# Tuning a helical minibinder against a bacterial DUF386 protein

The starting design is a 94-residue minibinder that lays helices 2 and 4 against a bacterial DUF386 domain-containing protein. Every structure and outcome here comes from computation, and none from a binding experiment.

Target sequence: MLIDQIRHAGAYTGMGSGLAQAFAFLAGAPLATLAPGRHAITGDRVFALVQDYLTKLPDAGVWEAHHRYIDVQYVVSGAERLGYAPLDRLMVTQPYDEAKDVELLAGEGDHVTAAAGTFVVFFPHDAHMPGLALGEPSPVRKVVVKVAV

Starting binder: GSEEEELEEIAEELEEIADEIEDEETRQYIKAFAKYALRQLEKGKVKIENVLAFFKLIKENYEDFDEGKWFRLYFYLIANPDKGAEDLEELYRQ

From the binder's helix 2, Q28, Y29 and A32 gather around the target's strand residue L54. K35 forms a salt bridge with target loop residue E136, and Y36 lies against S138 and P139. Helix 4 adds aromatic rings: F71 covers target D52, Y53, L54 and P139, Y74 meets P139, and F75 spans D52, S77, P139, V140 and R141.

Mutations always refer to the binder, and each round is compared with the current lead, initially the starting design.

## Round 1: Y29M/F71W

Y29, which rests on target L54, becomes a flexible methionine, while the neighboring contact residue F71 grows into tryptophan. The variant is predicted to bind much more weakly and is dropped.

It has no reliable placement on the target, so its contacts cannot be read. Losing one ring or enlarging the other could spoil the fit around L54.

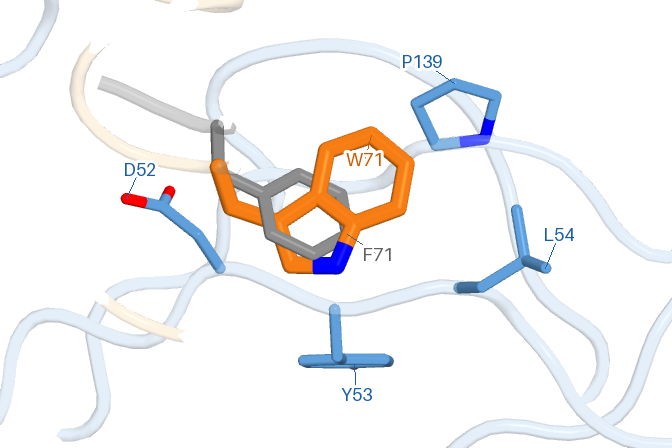
F71W beside target D52, Y53, L54 and P139, with the old side chain in gray, the new one in orange and target residues in blue. Dashes in these pictures mark polar contacts in a single prediction; a bond that most other predictions lack is treated as absent in the text.

## Round 2: K35Q

Neutral glutamine replaces the lysine that pairs with target E136. Predicted binding stays about the same, and the lead is unchanged.

Q35 only grazes E136. The salt bridge seems to contribute little, as is common for charge pairs exposed to water.

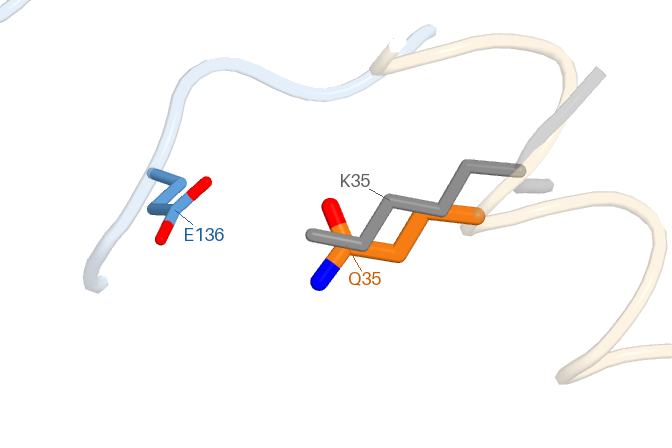
K35Q near target E136.

## Round 3: K35R/Q40E

The same lysine now becomes arginine, and Q40, which has no stable contact with the target, becomes glutamate. This pair is predicted to bind much more tightly and becomes the current lead.

R35 merely brushes target E136 and P137, while E40 stays off the interface. These contacts do not explain the gain, and neither mutation can be credited alone.

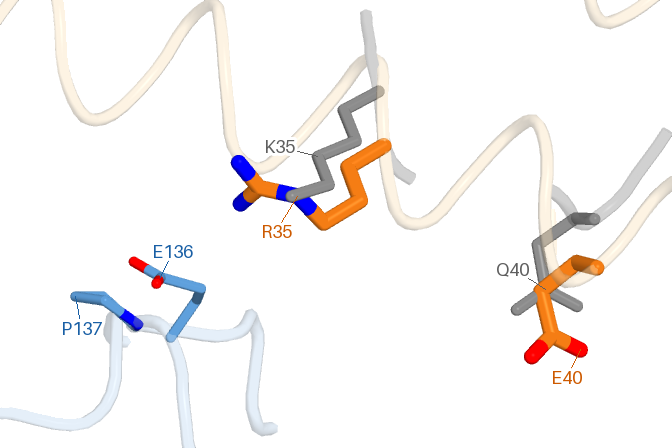
K35R/Q40E, with target E136 and P137.

## Round 4: A32V

The binder's A32, whose methyl group touches target L54, becomes a branched valine. The design is predicted to bind more tightly, so V32 is carried forward.

The valine leans on target P139 instead, while binder Q28 loses a contact with P137 and F71 loses its contact with P139. The extra nonpolar bulk probably fills the space beside the proline ring well enough to outweigh those losses.

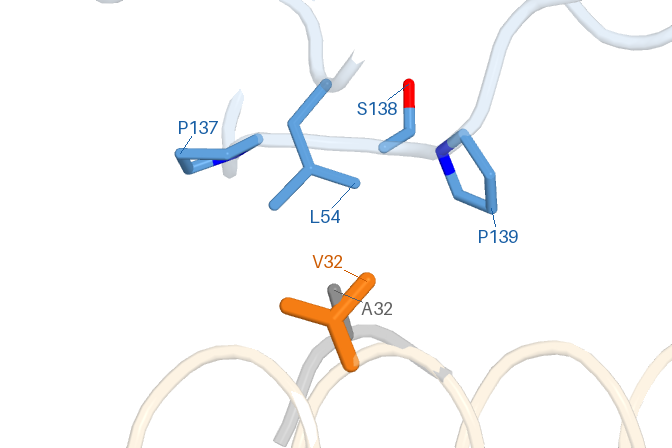
A32V among target L54, P137, S138 and P139.

## Round 5: Q28L/F75I/N80Q

Q28 sits against target L54, F75 reaches across five target residues, and loop residue N80 skims T33. They become leucine, isoleucine and glutamine. Predicted binding is far weaker, and all three are discarded.

L28 meets target L54 and P137, Q80 settles on T33, and F71 regains P139. However, I75 keeps only R141, and binder F33 loses its contact with P139. The missing ring at 75 is the likeliest cause, though it is not tested alone.

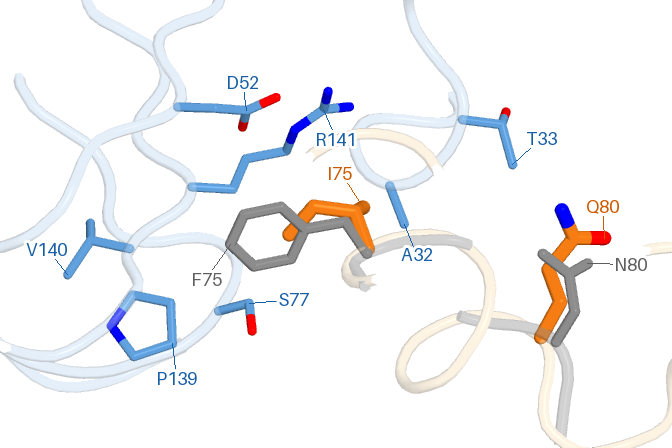
F75I/N80Q, with target A32, T33, D52, S77, P139, V140 and R141.

## Round 6: Y29L/A79L

Leucine replaces both Y29, on target L54, and A79, which touches the target's A32 from helix 4. Predicted binding hardly changes, and the lead stays.

L29 retains only a glancing contact with L54, whereas L79 reaches target S77 as well as A32. A loss at one site may cancel a gain at the other, or both may be neutral.

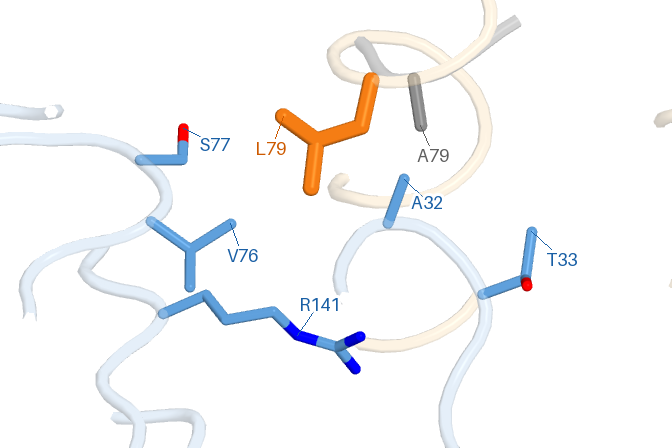
A79L beside target A32, T33, V76, S77 and R141.

## Round 7: Y29K/F71M/Y74K

Y29 on target L54 and Y74 on P139 become lysines, and F71, lying along D52, Y53 and L54, becomes methionine. The result is predicted to bind much more weakly and is set aside.

No dependable bound arrangement emerges. Removing three rings while bringing two charges toward nonpolar surface plausibly undermines the interface.

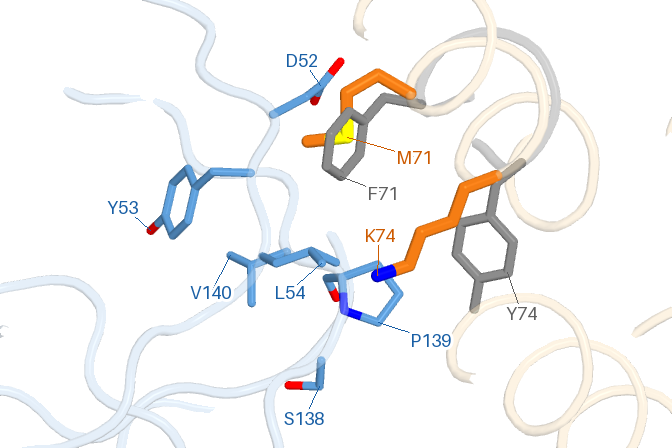
F71M/Y74K laid onto the earlier design's pose, with target D52, Y53, L54, S138, P139 and V140.

## Round 8: Q28L/Y29F/F33Y

Q28 and Y29, both on target L54, become leucine and phenylalanine, and F33, on P139, gains a hydroxyl. Predicted binding is much weaker, so the lead holds.

The binder's position becomes uncertain. Burying a hydroxyl at 33 without a partner could be costly, but Q28L also appeared in round 5's weaker variant and cannot be cleared.

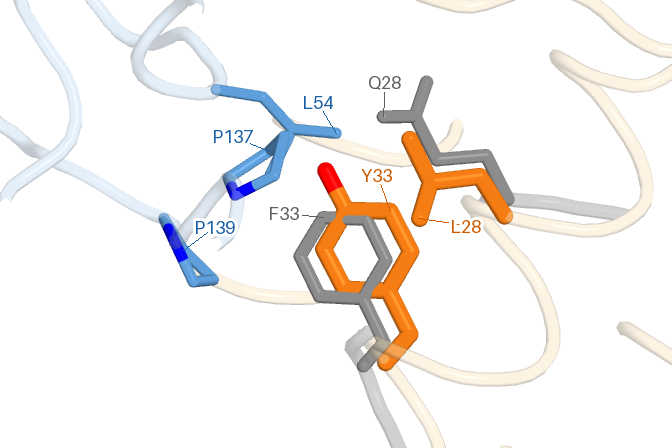
F33Y/Q28L near target L54, P137 and P139.

## Round 9: Y29D/F33M/A79D

Aspartates replace Y29 and A79, which touch target L54 and A32 respectively, and methionine replaces F33 against P139. This combination is predicted to bind far more weakly and is not kept.

Again the model finds no convincing complex. Aspartate is expensive to strip of water and unfavorable within helices, and losing the F33 ring may add to the damage.

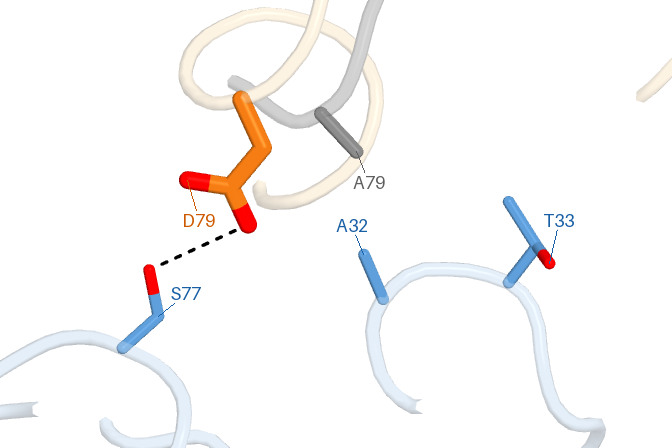
A79D beside target A32, T33 and S77.

## Round 10: K56R

K56, on helix 3, makes no lasting contact with the target, and arginine preserves its charge. The variant is predicted to bind more weakly, so lysine stays.

R56 is also off the interface, while V32 picks up target L54 and F71 picks up P139. The contacts offer no explanation for the decline.

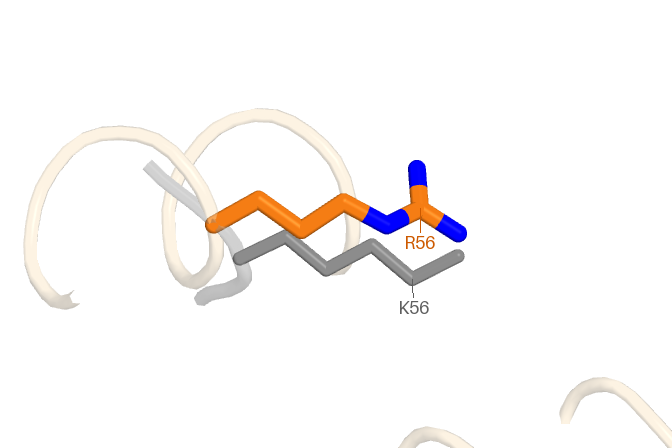
K56R, with no target residue close enough to be drawn.

## Round 11: S2E/I78V/A79L

S2, off the interface on helix 1, becomes glutamate. I78, which grazes target S77, shrinks to valine, and A79, on target A32, again becomes leucine. Predicted to bind more tightly, this design takes over as the current lead.

E2 makes no stable target contact and V78 still only skims S77, but L79 nestles against target A32, V76 and S77. That broader nonpolar contact is a plausible source of the gain and would fit Y29L masking a benefit in round 6, although A79L is never isolated.

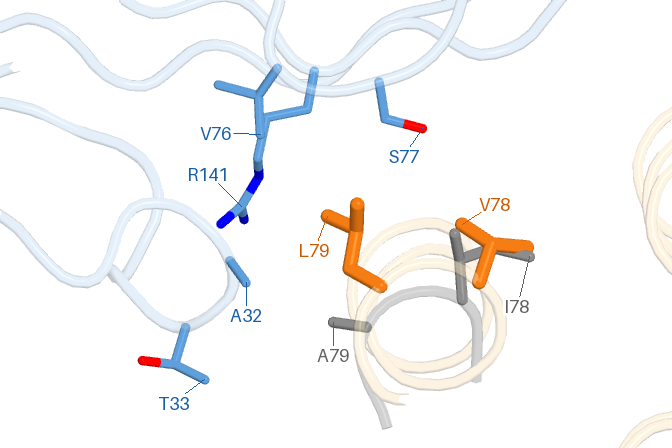
A79L/I78V, with target A32, T33, V76, S77 and R141.

## Round 12: R35Q

In the current lead, R35 lies against target E136 and forms a salt bridge with it. With glutamine there, predicted binding is essentially unchanged, and arginine is retained.

Q35 makes a hydrogen bond to E136 instead. As round 2 suggested, this position does not appear to need a positive charge.

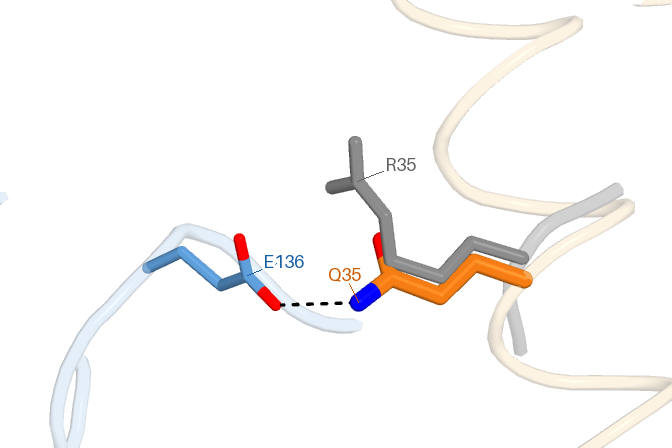
R35Q near target E136.

## Round 13: F33L

F33, resting on target P139, becomes leucine, which is hydrophobic but not aromatic. This single mutation is predicted to bind much more weakly and is rejected.

L33 still touches P139, but V32 shifts from P139 to L54. Phenylalanine's flat face may suit the proline ring and help position helix 2. A need for that exact shape would also fit the tyrosine and methionine variants.

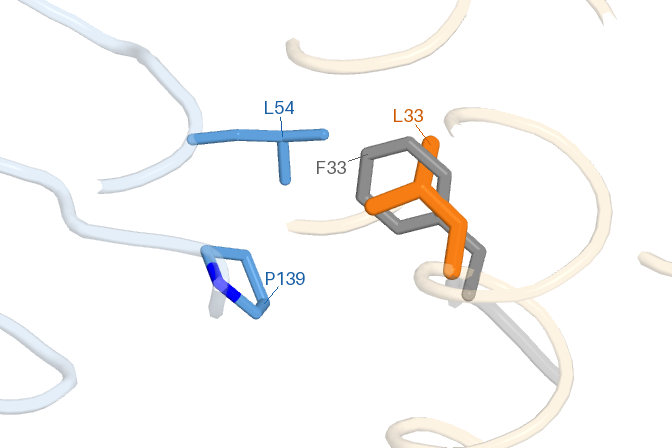
F33L with target L54 and P139.

## Round 14: F33Y/F71Y/F75V

Tyrosines replace F33, on target P139, and F71, on D52, Y53 and L54. The wide-reaching F75 becomes valine. Predicted binding weakens sharply, leaving the lead in place.

The complex is too uncertain to interpret. F33Y and a smaller side chain at 75 have each accompanied large predicted losses before, making both suspects.

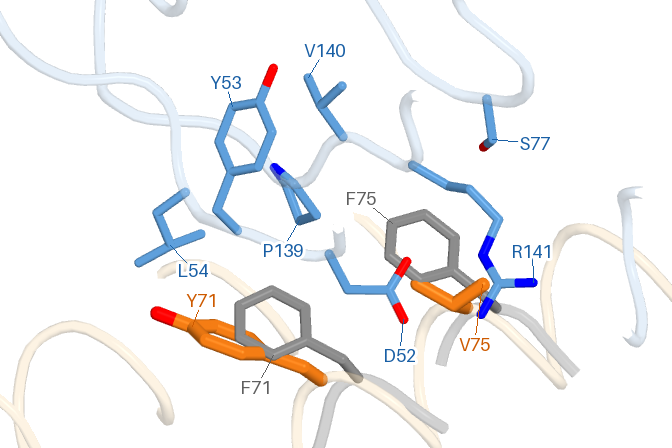
F75V/F71Y, with target D52, Y53, L54, S77, P139, V140 and R141.

## Round 15: F71Y

F71, along target D52, Y53 and L54, now gains a hydroxyl on its own. The variant is predicted to bind about as tightly as the lead, which keeps its phenylalanine.

Y71 preserves those contacts and adds a hydrogen bond to the L54 backbone, perhaps just repaying the cost of leaving water. This points to F33Y, F75V or both as the trouble in round 14.

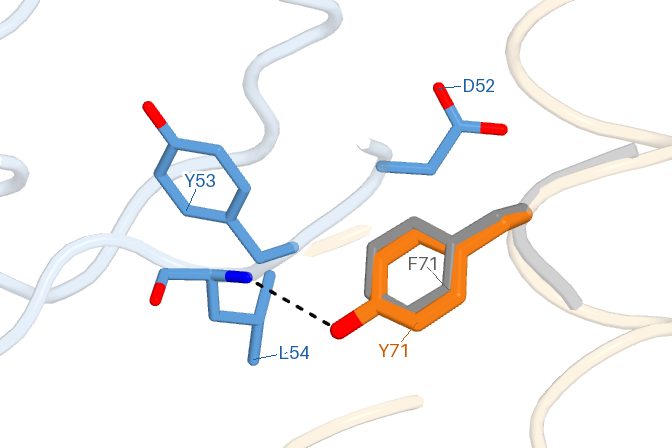
F71Y beside target D52, Y53 and L54.

## The final design

The best design is round 11's, carrying S2E/A32V/K35R/Q40E/I78V/A79L. It is predicted to bind much more tightly than the start, with a confidently modelled interface.

Final binder: GEEEEELEEIAEELEEIADEIEDEETRQYIKVFARYALRELEKGKVKIENVLAFFKLIKENYEDFDEGKWFRLYFYLVLNPDKGAEDLEELYRQ

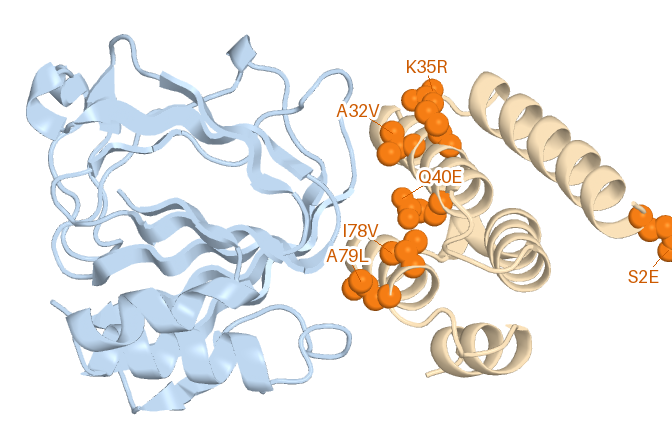
The final complex, with the target in pale blue, the binder in pale orange and side chains that differ from the start as orange spheres.

## What this target wants

The predictions favor a largely nonpolar face centered on target P139 and extending to L54. Around the proline, they prefer valine to alanine at binder position 32 and strongly prefer phenylalanine to leucine at 33. Y36 and Y74 complete that cluster, though neither is tested alone.

On helix 4, the predictions support phenylalanine or tyrosine at 71, a broad ring at 75 and probably leucine at 79 to reach target A32, V76 and S77. Beside target L54, Q28 and Y29 are the safest choices. Position 35, facing target E136, accepts lysine, arginine or glutamine.

The changes to avoid are shrinking F33 or F75, adding a hydroxyl at 33, and placing charges at 29, 74 or 79, though only F33L is isolated among these. Even off the interface, the predictions favor keeping K56, a reminder that contacts alone do not tell the whole story.